# Replacements in a nanobody designed against regulatory protein Spx

The target is regulatory protein Spx from Rhodobacterales.

Target sequence: MKLYGLKTCDTCRKALTNLKNLGFDVEFVDIRADPLPQADLERFAEAFGDDLLNRRSTTWRGLSEDQRQMPPVQLVATYPAVMKRPVIERGDQLYLGWSSQVQARIT

Starting nanobody (VHH), numbered sequentially along the chain: QLQLVESGGGLVQAGGSMRLSCAASGSIADYAFGWHRQAPGKQRELVAAIADTITVYDDSVKGRFTISRDNTKNTVYLQMNSLKVEDTAVYYCARFDGDDDVPLYWGQGTQVTVSS

Computed backbone of the complex, before any changes:
């Protein structure tokens, strides 16, 4: 199981702790320190579309209108903080966020 | 745990300048920060925010205020120029939830008073 996120994200830390307490072997991937390969970004964008983008981020709010019109793959590649997090990978399954619905599907 | 201490406030005449500092007790790297203000009888409002090198400003201060950071000193700054009486408020530093625009930690505030 892989959890993709940012070290500074409280939701990512909460999800990681909860999954480890449930007995999952979870690898945390810091997408700022270890930028996602193009293939992984494309896989995430295909799975989630525009829902991949974190419009609540300070980074997103500071972007120009032209920058915000970039494709999601290019946006996340350039500005990792605009990706919604966590993205959780279990086998071939991808999950976005840590809502009660996501938690119920994983656990 | 994390402590945020604002300084640099005080009394200033309209048209003047002032620089606020927000000293953090820990590393500020990879966190977003905001300066907020609260005038008497009003709600606390975001004035400026910074994430890495990206900055956000409220329209009322754009072109007059500059938010900056020094990660080696664990300090966030607000340079305030061309001050107006309506800028009078208590100014608060906040650290956000990572890069999100959700303040989690607040300083105690510093008073800025702009006299005509």
């Amino acid at each position: 199981m892989k959890l993709y996120g940012l070290k500074t994200c409280d939701t990512c830390r909460k999800a990681l702790t909860n999954l480890k307490n449930l007995g999952f072997d979870v690898e945390f991937v810091d997408i700022r320190a270890d930028p996602l390969p193009q293939a992984d970004l494309e896989r995430f964008a295909e799975a989630f579309g525009d829902d991949l983008l974190n419009r609540r981020s300070t980074t997103w709010r500071g972007l120009s209108e032209d920058q915000r019109q970039m494709p999601p793959v290019q946006l996340v590649a350039t500005y990792p903080a605009v990706m919604k997090r966590p993205v959780i990978e279990r086998g071939d399954q991808l999950y976005l966020g840590w809502s009660s619905q996501v938690q119920a599907r994983i656990t | 745990q994390l402590q945020l201490v604002e300084s640099g406030g005080g009394l200033v005449q309209a048209g003047g300048s002032m620089r606020l500092s927000c000293a953090a007790s820990g590393s500020i790297a990879d966190y977003a920060f905001g300066w907020h203000r609260q005038a008497p009888g009003k709600q606390r409002e975001l004035v400026a925010a910074i994430a890495d090198t990206i900055t956000v400003y409220d329209d009322s201060v754009k072109g007059r205020f500059t938010i900056s950071r020094d990660n080696t000193k664990n300090t966030v700054y607000l340079q305030m120029n061309s001050l107006k009486v309506e800028d009078t408020a208590v100014y608060y530093c906040a650290r956000f939830d990572g890069d999100d625009d959700v303040p989690l930690y607040w300083g105690q505030g510093t008073q800025v008073t702009v006299s005509s």

All structures and binding outcomes described here are computed, and none is measured.

Design 1. D99S with D101E, both in CDR3, is predicted to bind better than the starting nanobody. Asp99 hydrogen-bonds to target Thr58 and Thr59, whereas Ser99 only grazes the target. Asp101 pairs with target Arg61, whereas Glu101 forms a salt bridge with target Arg56 and a hydrogen bond with Asn54. Other contacts shift too: binder Asp30 and Asp52 gain salt bridges to target Arg32, and the Gly98 backbone switches from target Thr8 to Arg85. Binder Asp97 loses both a hydrogen bond and a like-charge approach to target Asp10. This comparison cannot apportion the gain, and both replacements enter the baseline, the best design so far.

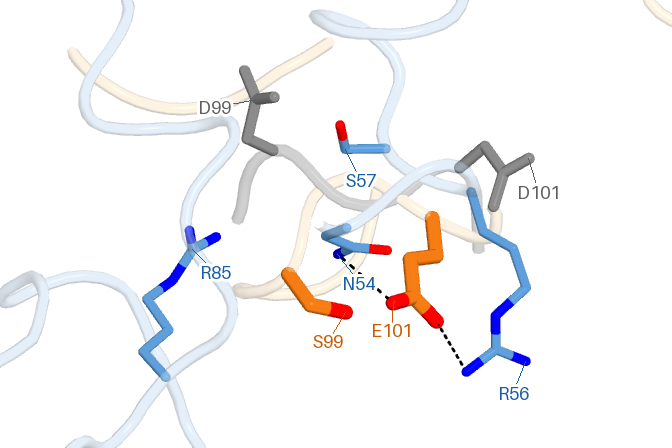
D99S and D101E near target Asn54, Arg56, Ser57 and Arg85, with the old binder laid onto the new pose (old side chains gray, new ones orange, target residues blue). Here and below, any dashes link polar atoms that lie close in one sampled model; the text goes by what most predictions agree on, which may be fewer bonds.

Design 2. Consider D30P, in CDR1, which is expected to worsen binding. Proline rests against target Thr8 and gives up the salt bridge from Asp30 to target Arg32. Binder Asp52 also loses its bridge to that arginine, so the cost probably reflects lost charge pairing. The baseline stands.

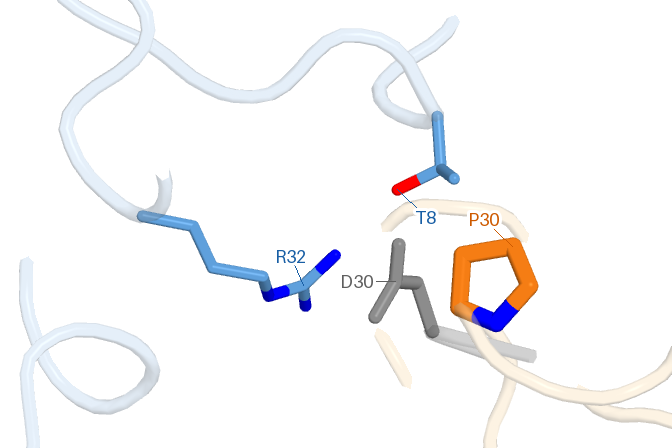
D30P with target Thr8 and Arg32.

Design 3. E101D weakens predicted binding to the target. The restored aspartate lies against target Ser57 and lacks the bonds that glutamate makes to Asn54 and Arg56. Since the charge is unchanged, the reach of one extra methylene appears to matter, at least with serine at binder position 99. Glu101 is retained.

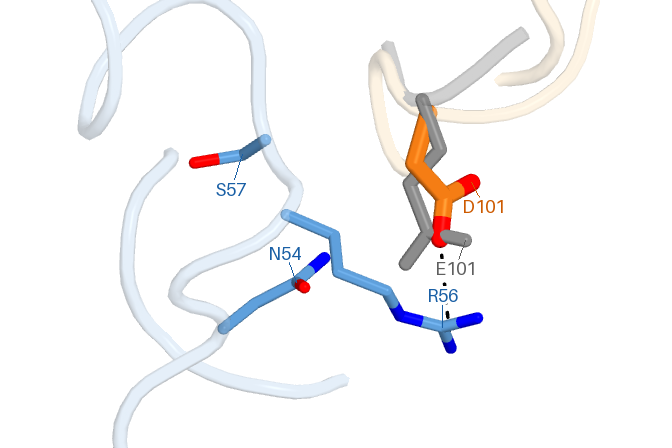
E101D with target Asn54, Arg56 and Ser57.

Design 4. Applied to the baseline, D30E is computed to favor binding. Both acids pack against target Arg32 and form a salt bridge with it, and glutamate also comes near the like-charged Asp30 of the target. The longer side chain may pair with the arginine more comfortably, but the contacts alone do not explain the gain. Glu30 joins the baseline.

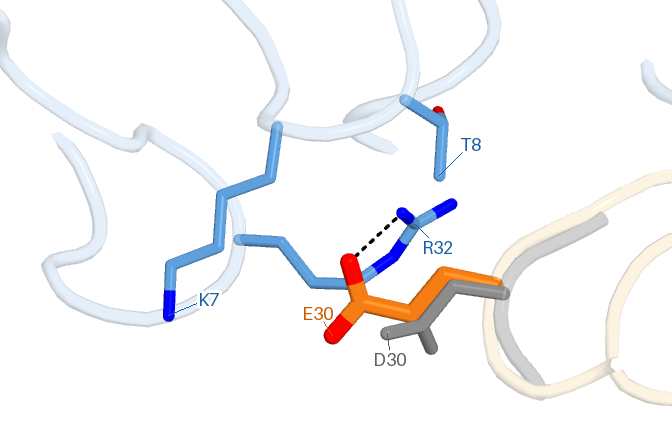
D30E with target Lys7, Thr8 and Arg32.

Design 5. Modelled binding after E30Q is weaker. Glutamine is similar in size to glutamate and still lies against target Arg32, but its neutral amide cannot form the salt bridge. That attraction seems to be worth more than relief from the nearby charge of target Asp30. Glu30 stays.

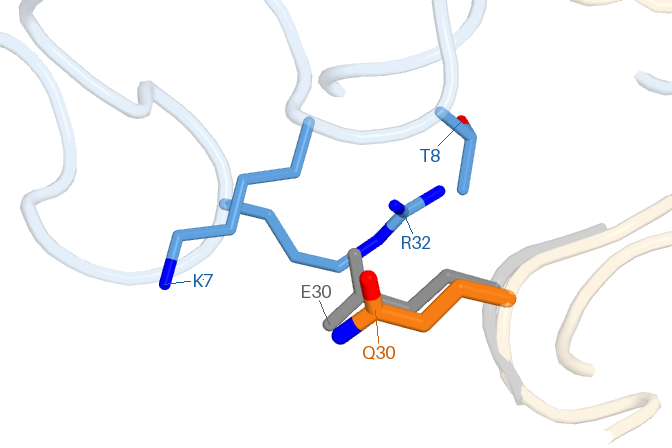
E30Q with target Lys7, Thr8 and Arg32.

Design 6. Against the baseline, G98M with S99T is predicted to make a far poorer binder. In the baseline, the backbones of Gly98 and Ser99 hydrogen-bond to target Arg85 and Asn54, respectively. The variant cannot be placed reliably on the target, so its contacts are unknown. Added bulk may disrupt this part of CDR3, although neither replacement can be singled out. Both are dropped.

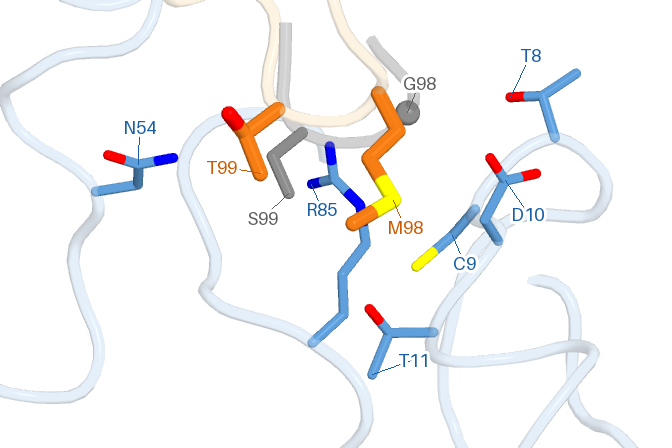
G98M and S99T with target Thr8, Cys9, Asp10, Thr11, Asn54 and Arg85.

Design 7. For G98A with E101H, the prediction is much worse binding. No dependable model of the complex emerges. Alanine may restrict the backbone that glycine presents to target Arg85, and histidine lacks the negative charge with which Glu101 engages target Arg56. Either or both could be responsible, and neither is kept.

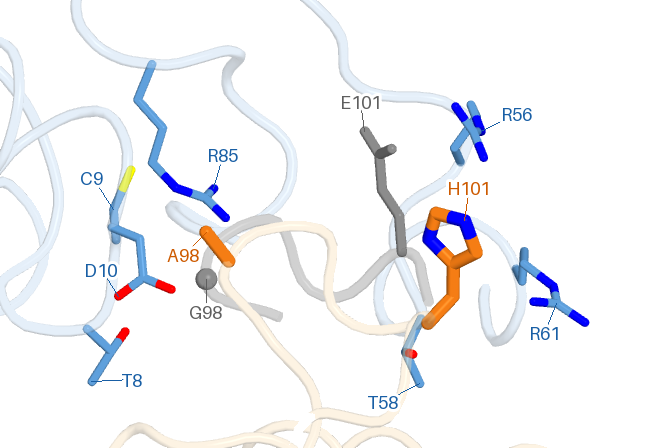
G98A and E101H with target Thr8, Cys9, Asp10, Arg56, Thr58, Arg61 and Arg85.

Design 8. Consider E30Y, which is expected to worsen binding greatly. Tyrosine still packs against target Arg32 but has no charge to pair with it. In CDR3, binder Asp100 also loses its salt bridge to target Arg85, which may explain why the penalty exceeds that of glutamine. The baseline is unchanged.

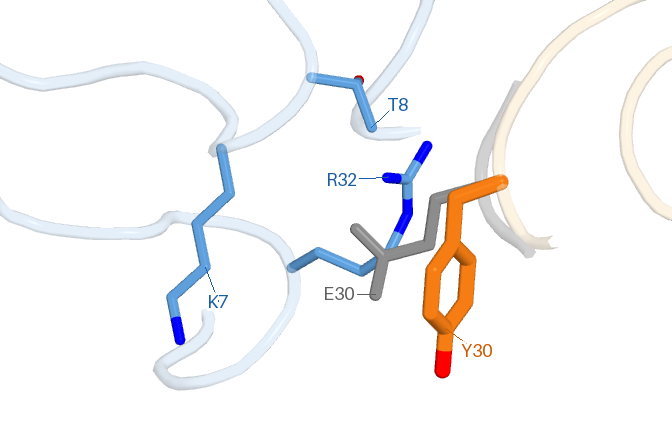
E30Y with target Lys7, Thr8 and Arg32.

Design 9. S99I sharply weakens predicted binding. Isoleucine preserves the backbone hydrogen bond to target Asn54 and adds contact with target Thr11, so the contacts do not account for the drop. A bulky, branched, nonpolar side chain may simply fit poorly in these polar surroundings. Ser99 remains.

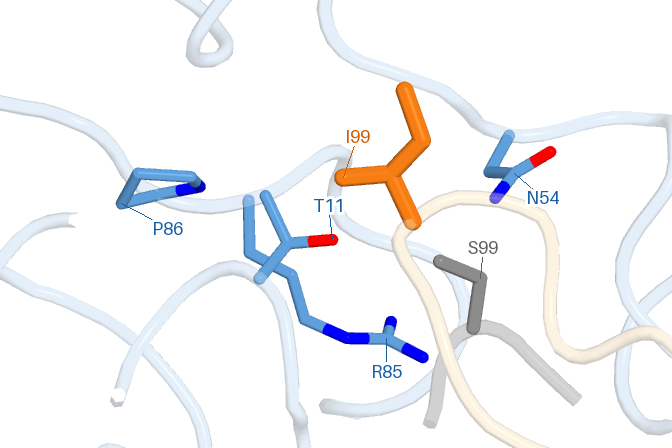
S99I with target Thr11, Asn54, Arg85 and Pro86.

Design 10. Applied to the baseline, I54E in CDR2 is computed to disfavor binding. Ile54 sits against target Thr59, Gly62 and Tyr79, and glutamate keeps only the first two contacts. Binder Ala32 and Ala51 gain contacts with target Thr58 and Thr59, respectively, but binder Asp52 loses its bridge to target Arg32. A nonpolar side chain probably suits the tyrosine ring better than a carboxylate does. Ile54 is kept.

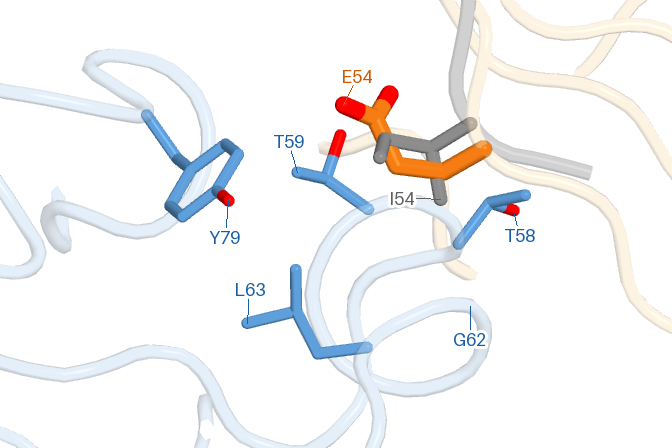
I54E with target Thr58, Thr59, Gly62, Leu63 and Tyr79.

Design 11. Modelled binding after G98N is much weaker. Asparagine keeps the backbone bond to target Arg85, touches target Thr8, Cys9 and Asp10, and hydrogen-bonds to the last of these. However, binder Asp100 loses its salt bridge to Arg85, and Glu101 no longer packs against target Asn54. Making room for a side chain here seems to disturb more valuable contacts along the loop. Gly98 stays.

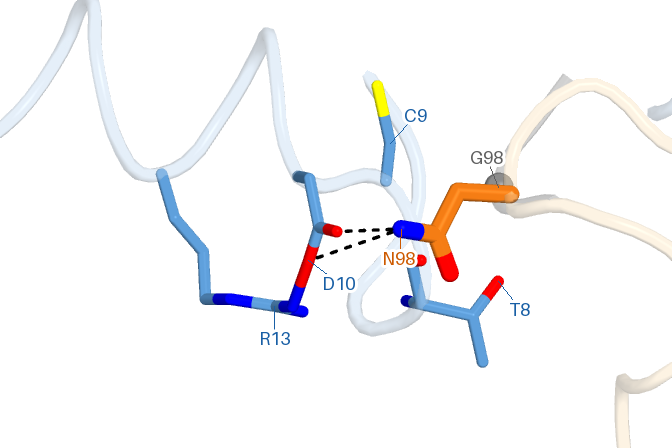
G98N with target Thr8, Cys9, Asp10 and Arg13.

Design 12. Against the baseline, I54K with S99Y is predicted to give a much poorer binder. Its placement is too uncertain for contacts to be assigned. Lysine puts a charge where isoleucine meets target Tyr79, and tyrosine adds a large ring where the loop backbone meets target Asn54. Both are plausible liabilities, but their effects cannot be separated. The pair is discarded.

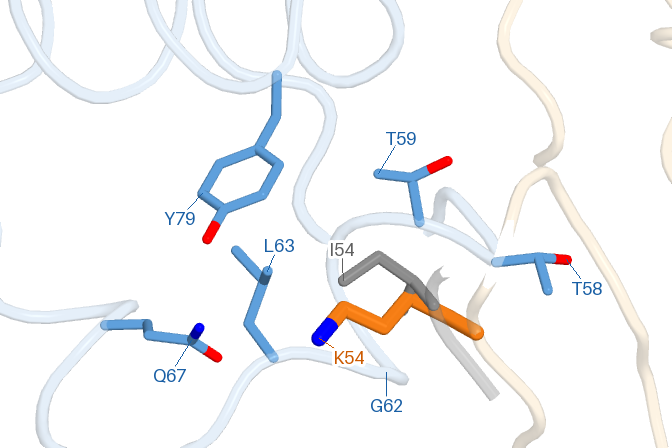
I54K with target Thr58, Thr59, Gly62, Leu63, Gln67 and Tyr79.

Design 13. For G98W, the prediction is far worse binding. Gly98 bonds through its backbone to target Arg85, whereas the tryptophan variant has no trustworthy bound arrangement. Together with G98N, this single replacement suggests that the position depends on the small size or backbone freedom of glycine. The baseline holds.

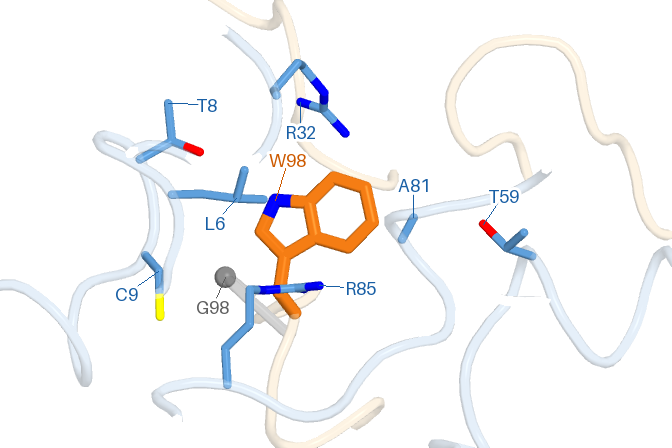
G98W with target Leu6, Thr8, Cys9, Arg32, Thr59, Ala81 and Arg85.

Design 14. Consider E101N, which is expected to worsen binding severely. Asparagine still hydrogen-bonds to target Asn54 and touches Arg56, and it adds a bond to the backbone of target Ser57. It loses the salt bridge to Arg56 and the backbone hydrogen bond to target Arg61. Alongside E101D, this suggests that both charge and length are needed. Glu101 remains.

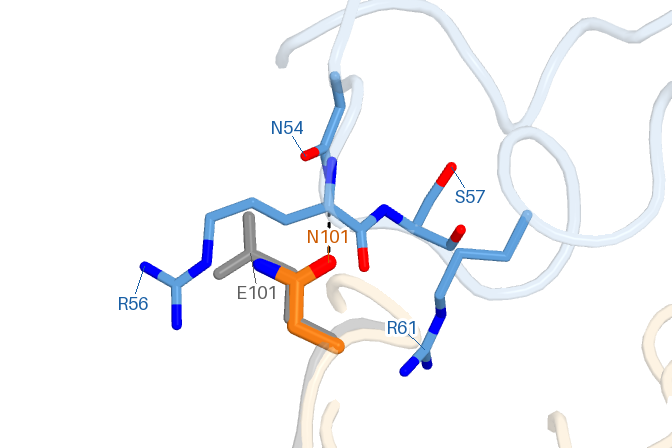
E101N with target Asn54, Arg56, Ser57 and Arg61.

Design 15. I50E, in CDR2, greatly weakens predicted binding. Ile50 only brushes target Thr58, and glutamate makes no consistent target contact, while binder Asp52 gains a hydrogen bond to the backbone of target Ala81. These contacts leave the loss unexplained, though isoleucine may support the nanobody's own packing. The replacement is not kept.

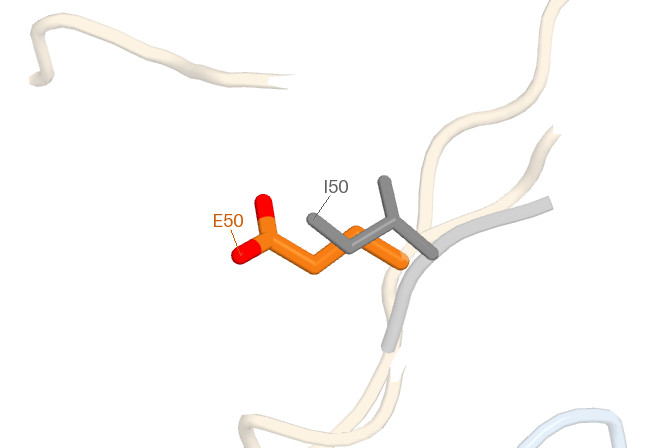
I50E, with no target residue near enough to be drawn.

Design 16. Applied to the baseline, A32V in CDR1 is computed to favor binding. Alanine scarcely reaches target Thr58, whereas valine packs against it. The larger nonpolar side chain probably fills a small gap beside the threonine. Val32 is carried forward.

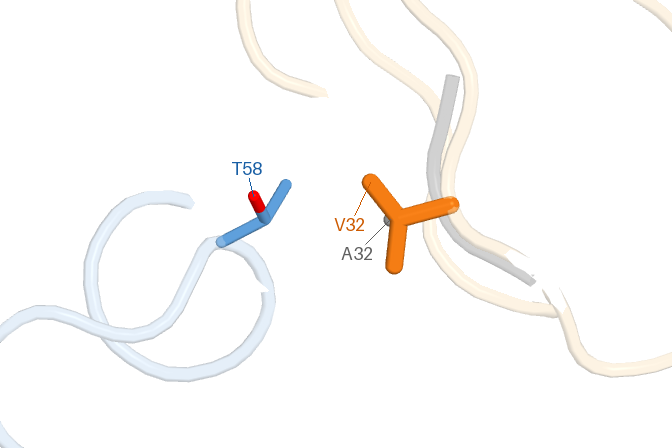
A32V with target Thr58.

Design 16 is the best overall. It carries D30E, A32V, D99S and D101E, has a confidently modelled interface, and is predicted to bind far better than the starting nanobody.

Final sequence: QLQLVESGGGLVQAGGSMRLSCAASGSIAEYVFGWHRQAPGKQRELVAAIADTITVYDDSVKGRFTISRDNTKNTVYLQMNSLKVEDTAVYYCARFDGSDEVPLYWGQGTQVTVSS

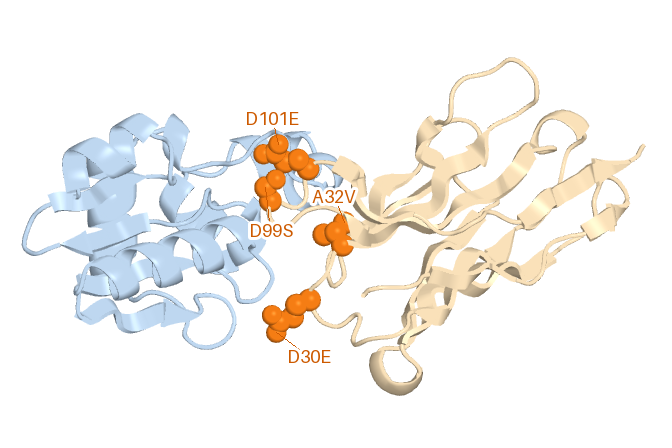
The final complex, with the target pale blue, the binder pale orange and the side chains that differ from the start as orange spheres.

For this target, the predictions favor acidic side chains that reach its arginines. Binder Glu30 pairs with target Arg32, Asp100 with Arg85, and Glu101 with Arg56, and glutamate is preferred over aspartate at positions 30 and 101. Aliphatic packing complements these charges: binder Val32 and Ala51 meet target Thr58, Ile54 meets Thr59, Gly62 and Tyr79, and Val56 meets Arg61. Binder Tyr31 also rests on target Thr8. In CDR3, the small residues Gly98 and Ser99 are favored, and their backbones bond to target Arg85 and Asn54. The roles of binder Tyr31, Ala51, Val56 and Asp100 are inferred from contacts, since none is replaced.

The predictions disfavor removing the charge at binder position 30 or 101, adding bulk at 98 or 99, and exchanging Ile50 or Ile54 for glutamate. Extra contacts are no assurance of better predicted binding, particularly when they come at the expense of a salt bridge.